The starting design was a 65-residue minibinder that laid its second and third helices across a helical face of the target, a rubrerythrin diiron-binding domain-containing protein from Erysipelotrichales. All structures and binding effects described here were computed, not measured.

Target sequence: MNREQLQSYIYTEKLLAQLYRQAAAMATLQSERQVLLAFARDAEQNANYLNHFYREEFGTNFDPMIPEGNIQGTYRDLLNEIQKQELASYLELRKLTYNQGNIELRETIRAITDVKLGHILTLLAIVTNMNTPGEERTQKFFK

Starting design: MTNLEKLRKLVSAPDDDLADGAREFVKFYISSGSESLSAEDFAEFARLAGAIRMRFLSKKDRRLR

Backbone model:
């Protein structure tokens, strides 16, 4: 994995953390808000894992400024955008494991992609609940 | 097999198969589009998705300690 690829993946996880915090601020259900805040923390931790390898290779952290997004649209629109970015990032990281000879980095990427799959599945559940008729909705999303 | 039945099977998969199974489920679900679920079926879908996420978090903790 080259310098620009690592920077791109670190940037993406930090951006996702910001987007999850924005989504949590828009959530009306407490259960969804707490889940989205947890996902923001996961994304920051993923960035930290990748920065470990960046620091080992290049001698410093990559701490980019994340542009403040004014995401236009509904809560549903924001969740769909997050899901698109999670999936795109997941697919790119998955490809890198095929050719990655550094075992520690490969295992780190696999752990990150597992977490991202969990996020994608959970976002599918949240969005599906929005499609359910109102009186049959459930708030209990996780145990 | 329904998406819910697939997810039930996935939640019981061995650790070695869980990530690949989850990836295939997500690919299939996205390609087939969203489905309408009853409140009961949605509650189960959400529970299973959460259980799979918790398994991934546990694996991450063991893998990256």
């Amino acid at each position: 994995m080259n310098r620009e690829q690592l920077q791109s993946y670190i940037y993406t996880e930090k951006l996702l953390a910001q987007l999850y915090r924005q989504a949590a601020a828009m959530a009306t259900l407490q259960s969804e808000r707490q889940v989205l805040l947890a996902f923001a923390r996961d994304a920051e931790q993923n960035a930290n894992y990748l920065n470990h390898f960046y620091r080992e290779e290049f001698g410093t952290n990559f701490d980019p400024m994340i542009p403040e997004g004014n995401i236009q649209g509904t809560y549903r629109d924001l969740l769909n955008e997050i899901q698109k970015q999670e999936l795109a990032s997941y697919l790119e990281l998955r490809k890198l494991t095929y050719n990655q000879g550094n075992i520690e980095l490969r295992e780190t990427i696999r752990a990150i992609t597992d977490v991202k799959l969990g996020h994608i599945l959970t976002l599918l559940a949240i969005v599906t609940n929005m499609n359910t008729p109102g009186e049959e909705r459930t708030q209990k999303f996780f145990k | 097999m329904t998406n819910l039945e697939k997810l039930r099977k996935l939640v019981s998969a061995p650790d070695d198969d869980l990530a690949d199974g989850a990836r295939e489920f997500v690919k299939f679900y996205i390609s087939s589009g969203s489905e309408s679920l009853s409140a009961e079926d949605f509650a189960e879908f959400a529970r299973l998705a959460g259980a799979i996420r918790m398994r991934f978090l546990s694996k991450k903790d063991r893998r990256l300690r």

The binder's Phe25, Val26, Tyr29, Phe45, Ala49 and Ile52 covered a hydrophobic patch formed by target Ile120, Leu121, Leu124 and Ala125. Toward its C-terminus, the binder crossed more polar ground around target Asp42 and Asp114. Each step was compared with the reference, the best design up to that point.

## Step 1: F42R

Binder Phe42, early in helix 3, lay against target Ala125, Thr128, Asn129, Thr138 and Phe141. Arginine improved predicted binding and was carried forward. Of those contacts, Arg42 kept only Thr128, and binder Leu37 loosened its hold on the target. The contacts do not explain the gain, although this partly polar edge may suit a polar side chain.

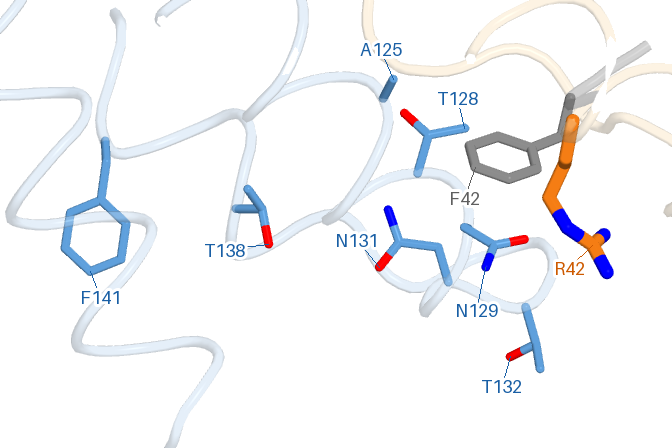
F42R near target Thr128, Asn129 and Phe141, with the old side chain gray, the new one orange and target residues blue. Only one of the repeated predictions is pictured each time, with dashes for its possible hydrogen bonds; a bond that most other predictions lack is treated as absent in the text.

## Step 2: A49W

In helix 3, binder Ala49 rested on target Leu121. Tryptophan was strongly disfavored by the calculation. The variant could not be placed reliably, probably because an indole ring does not fit where a methyl group already reaches the target.

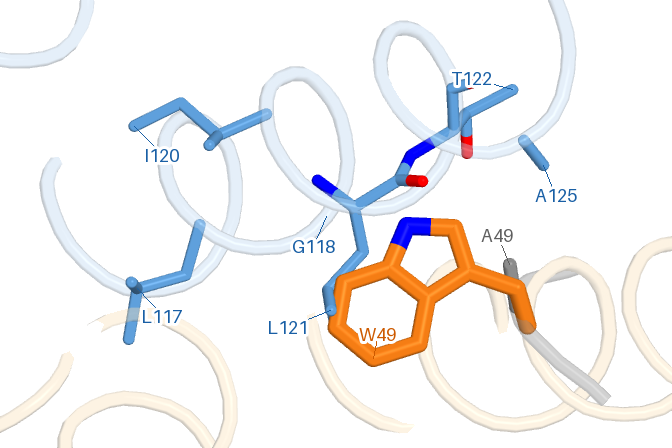
A49W laid onto the reference pose, near target Gly118, Leu121 and Thr122.

## Step 3: L37F

The binder's loop residue Leu37 only grazed target Thr128. With phenylalanine, predicted affinity decreased sharply. No dependable binding mode emerged, a result that so marginal a contact does not explain.

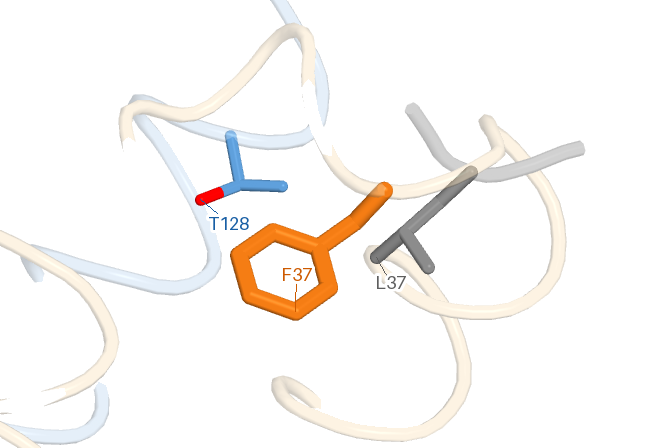
L37F laid onto the reference pose, beside target Thr128.

## Step 4: F56N

Binder Phe56, in helix 3, covered target Asp114 and Leu117. Predicted binding was much weaker with asparagine. The arrangement of the complex became uncertain, suggesting that a small amide could not replace the ring's broad nonpolar surface.

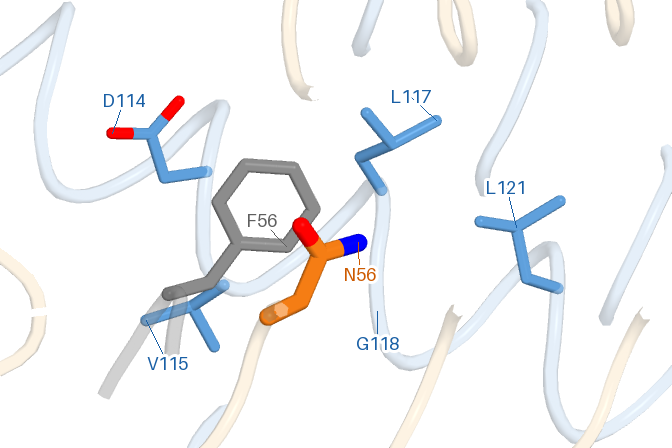
F56N near target Asp114, Val115 and Leu117.

## Step 5: I30L+R42F

Binder Ile30, in helix 2, scarcely reached target Leu87, while Arg42 contacted target Thr128. The pair underperformed in silico and was dropped. Leu30 met target Leu124, and Phe42 lay on target Thr128, Asn129 and Thr132. Undoing the first step was a plausible cause, but the effect of I30L was not isolated.

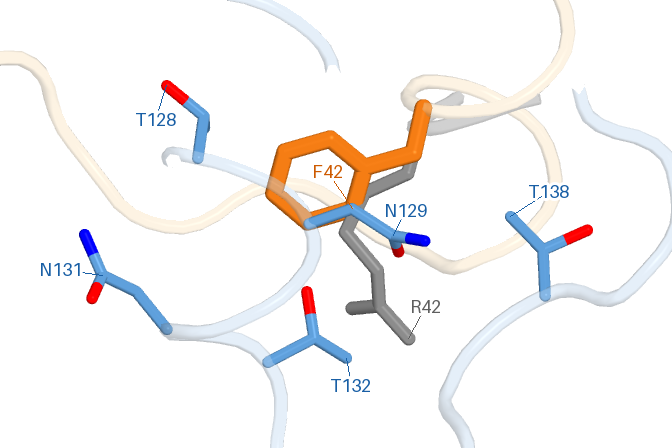
R42F near target Thr128, Asn129 and Thr132.

## Step 6: S34N

Ser34, in a binder loop, brushed target Thr128 and Asn131. Asparagine reduced predicted binding. It made only glancing contact with target Arg76 and Asn131, which left the cause unclear.

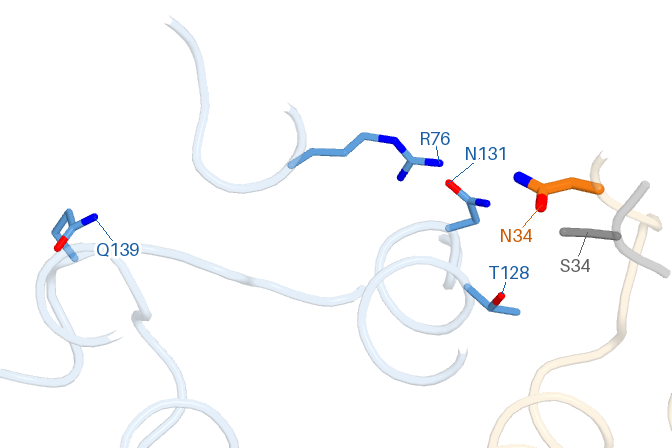
S34N near target Arg76, Thr128 and Asn131.

## Step 7: L57R

From helix 3, binder Leu57 made marginal contact with target Val115. Predicted affinity increased greatly with arginine, and this variant became the reference. Arg57 formed a salt bridge with target Asp42, replacing the one from binder Arg53, while binder Arg42 gained a hydrogen bond to target Asn129. The long cationic side chain probably put an underused position to work by reaching the carboxylate.

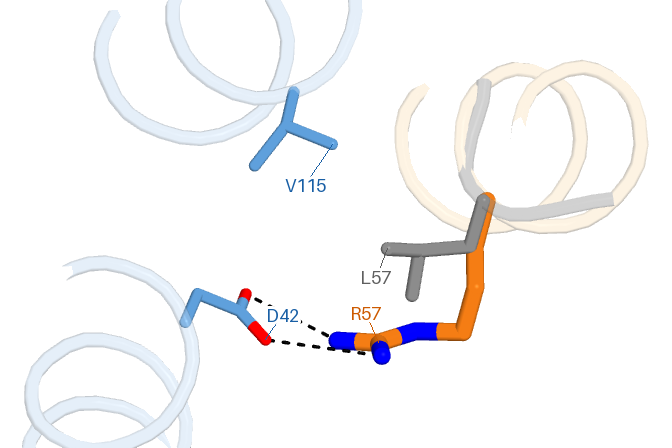
L57R with target Asp42 and Val115.

## Step 8: F56H

Histidine replaced binder Phe56, whose ring lay over target Asp114 and Leu117. The calculation strongly disfavored the change, and gave no reliable placement. As with asparagine, the smaller, more polar side chain seemed a poor substitute, even though this one was aromatic.

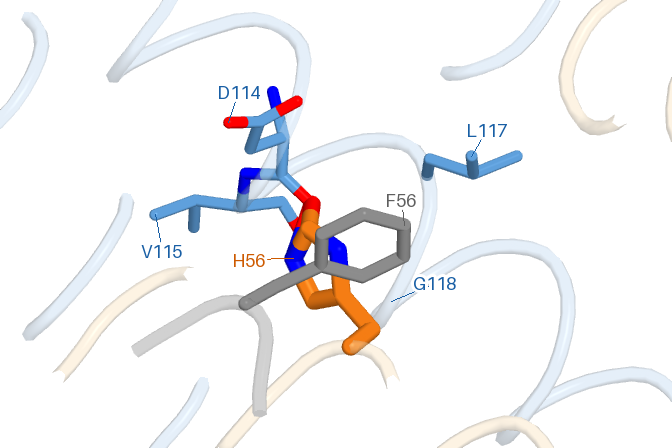
F56H near target Asp114, Val115 and Leu117.

## Step 9: R53Y+R63V

In binder helix 3, Arg53 lay against target Phe39 and Gly118, and Arg63 formed a salt bridge with target Glu107. The variant outperformed the reference in silico, and both substitutions were kept. Tyr53 contacted target Phe39, Val115, Gly118 and His119 and hydrogen-bonded to Asp42, whereas Val63 made no lasting contact. The ring may have filled the space over the glycine, although neither substitution was tested alone.

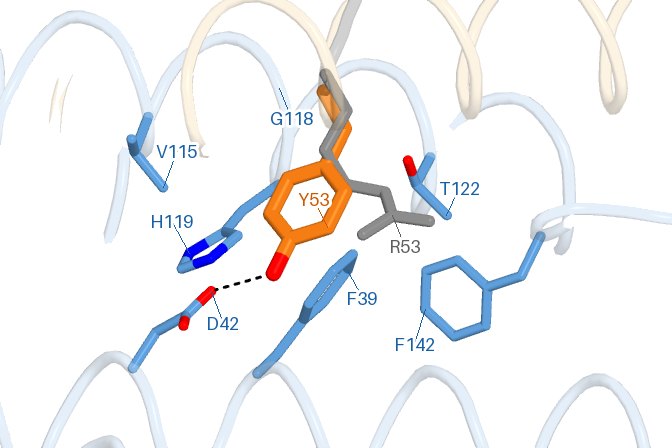
R53Y among target Phe39, Asp42, Gly118 and His119.

## Step 10: R42F

Binder Arg42 now rested on target Thr128 and Asn129, hydrogen-bonding to the latter. Restoring phenylalanine alone weakened predicted binding, so arginine stayed. Phe42 touched only Thr128 and could not supply the hydrogen bond, consistent with a preference for a polar residue at this edge.

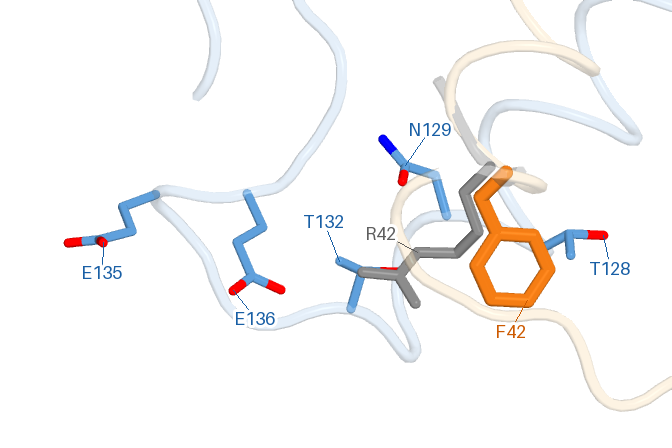
R42F near target Thr128, Asn129 and Glu136.

## Step 11: R23E

Binder Arg23, in helix 2, leaned on target Tyr90 and Leu117, close to the like charge of target Arg94. Predicted binding was essentially unchanged with glutamate, which was not adopted. Glu23 formed a salt bridge with Arg94 and a hydrogen bond to Tyr90, but binder Lys27 now lay near Arg94, and that repulsion may have offset the benefit.

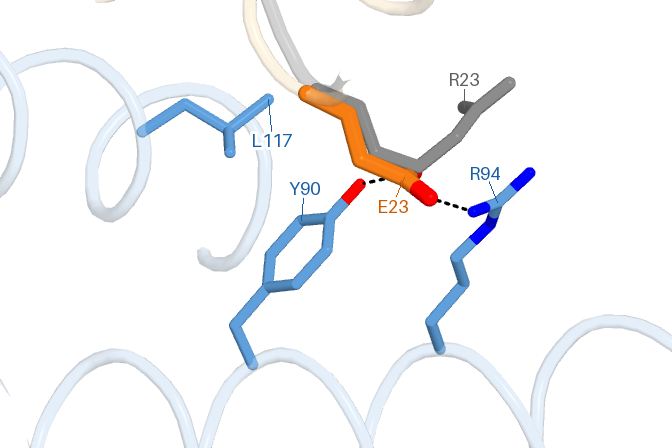
R23E with target Tyr90, Arg94 and Leu117.

## Step 12: F56L+R57G

Binder Phe56 now sat on target Asp114 and Val115, while Arg57 paired with target Asp42 and hydrogen-bonded to Gln45. Together the substitutions greatly reduced predicted binding. Leu56 contacted target Asp114 and Leu117, but Gly57 merely skimmed Val115. The lost polar bonds, the missing ring and glycine's low helix propensity could all have contributed.

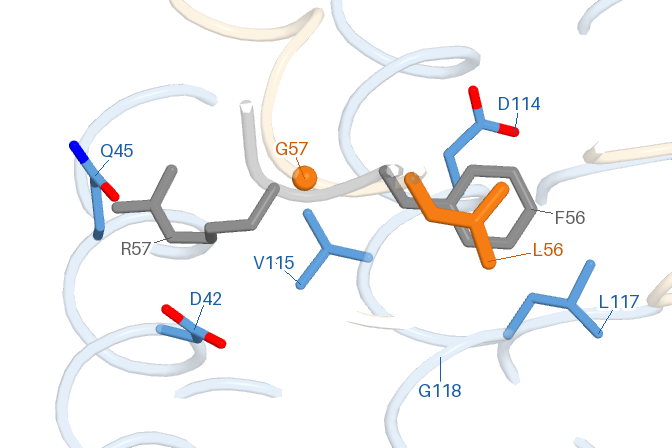
F56L+R57G near target Asp42, Gln45, Asp114 and Val115.

## Step 13: I30R+K60D

Binder Ile30 touched target Leu124, while Lys60, in helix 3, hydrogen-bonded to target Gln45 and Asn46 and lay along Tyr49, Ala111 and Val115. Predicted affinity decreased for the pair. Arg30 added target Leu87 and a hydrogen bond to Gln83, but Asp60 lost Tyr49 and both of lysine's hydrogen bonds. Those losses, with a new negative charge near target Asp114, may have outweighed any benefit from Arg30.

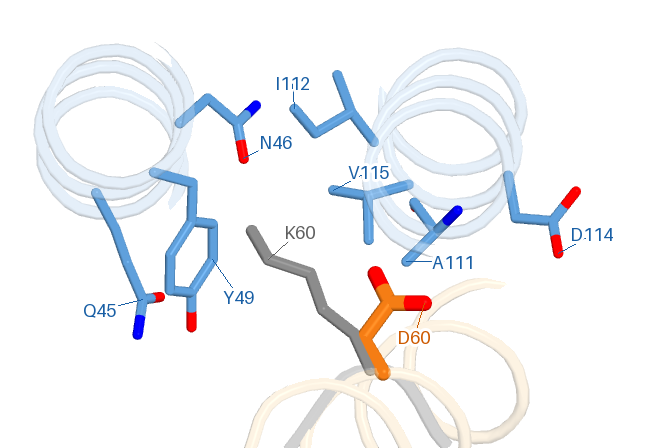
K60D near target Gln45, Asn46, Tyr49 and Asp114.

## Step 14: A22L

In helix 2, binder Ala22 contacted target Leu117. Leucine performed about the same in silico and was not retained. It also reached target Leu121, so there appeared to be room for extra bulk but little reward for it.

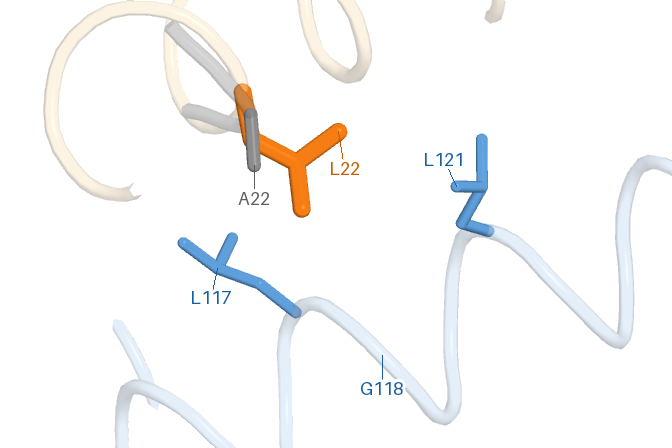
A22L near target Leu117 and Leu121.

## Step 15: G50A

Binder Gly50, in helix 3, lay just within reach of target Thr122. Alanine left predicted affinity about level, and the reference stood. The contact remained faint, suggesting that the methyl group added little to the interface.

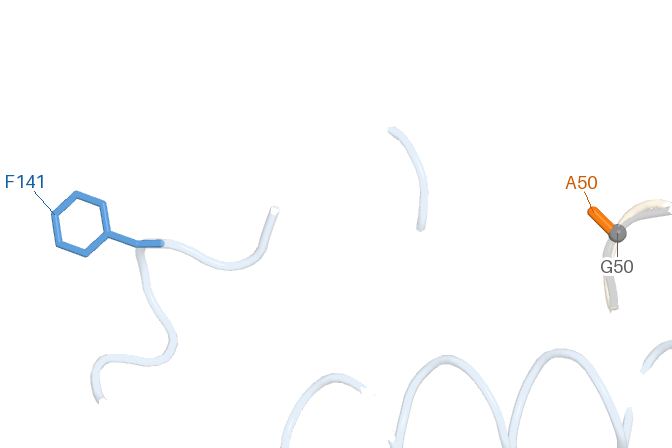
G50A with target Phe141.

## Step 16: F45V+L64K

Binder Phe45, in helix 3, spanned target Leu124, Ala125 and Thr128, and Leu64, in the tail, nestled against target Tyr49, Thr108 and Ala111. This combination was disfavored by the calculation. Val45 hardly reached Ala125, Lys64 kept only Tyr49, and binder Arg42 lost its hydrogen bond to target Asn129. Poorer nonpolar packing at either site could account for the result.

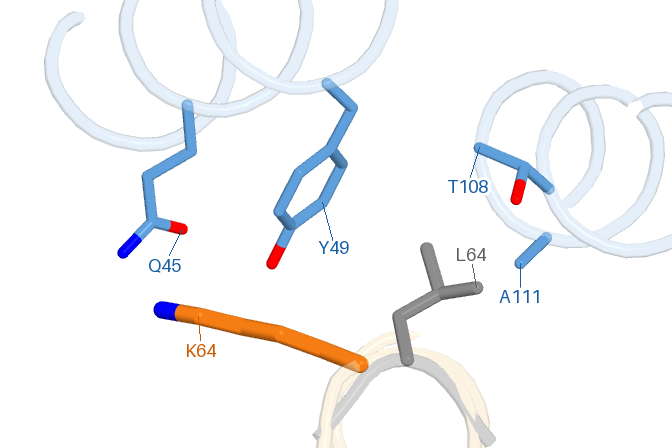
L64K near target Tyr49, Thr108 and Ala111.

## Step 17: A39E

Binder Ala39, early in helix 3, had no persistent target contact. Glutamate made no appreciable difference to predicted binding and was not kept. It only brushed target Thr138, probably remaining mostly in solvent.

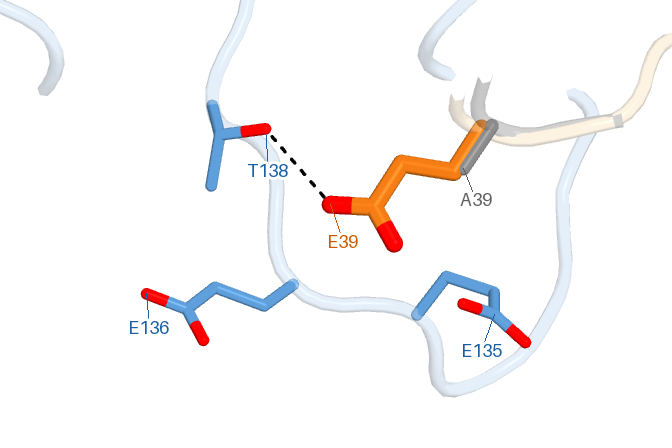
A39E near target Glu135, Glu136 and Thr138.

## The final reference and the target's preferences

The best design of the series carried F42R+R53Y+L57R+R63V, and its predicted binding was much stronger than that of the starting design.

Final design: MTNLEKLRKLVSAPDDDLADGAREFVKFYISSGSESLSAEDRAEFARLAGAIYMRFRSKKDRVLR

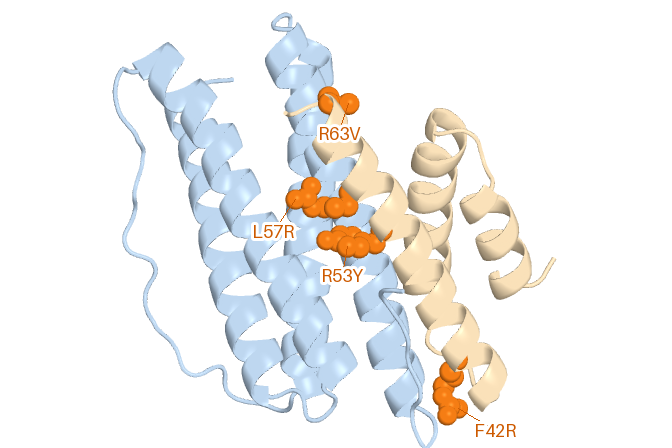
The final complex, with the target pale blue, the binder pale orange and the side chains that differ from the start as orange spheres.

The predictions favor a binder with a nonpolar center and well-placed polar groups on either side. At the center, binder Phe25, Val26, Tyr29, Phe45 and Ile52 cover the patch around target Leu121 and Leu124, with a small residue at position 49. On one side, binder position 42 does better with arginine than phenylalanine beside target Thr128 and Asn129. On the other, the favored arrangement has binder Phe56 over target Asp114 and Val115, Tyr53 and Arg57 engaging target Asp42, Lys60 reaching target Gln45 and Asn46, and Leu64 against target Tyr49.

In the binder, the predictions argue against tryptophan at 49, smaller polar residues at 56, and the loop substitutions L37F and S34N. Glycine at 57, aspartate at 60, valine at 45 and lysine at 64 also look unfavorable, though each was seen only in a pair. Added contacts at positions 22 and 23 brought no clear predicted gain.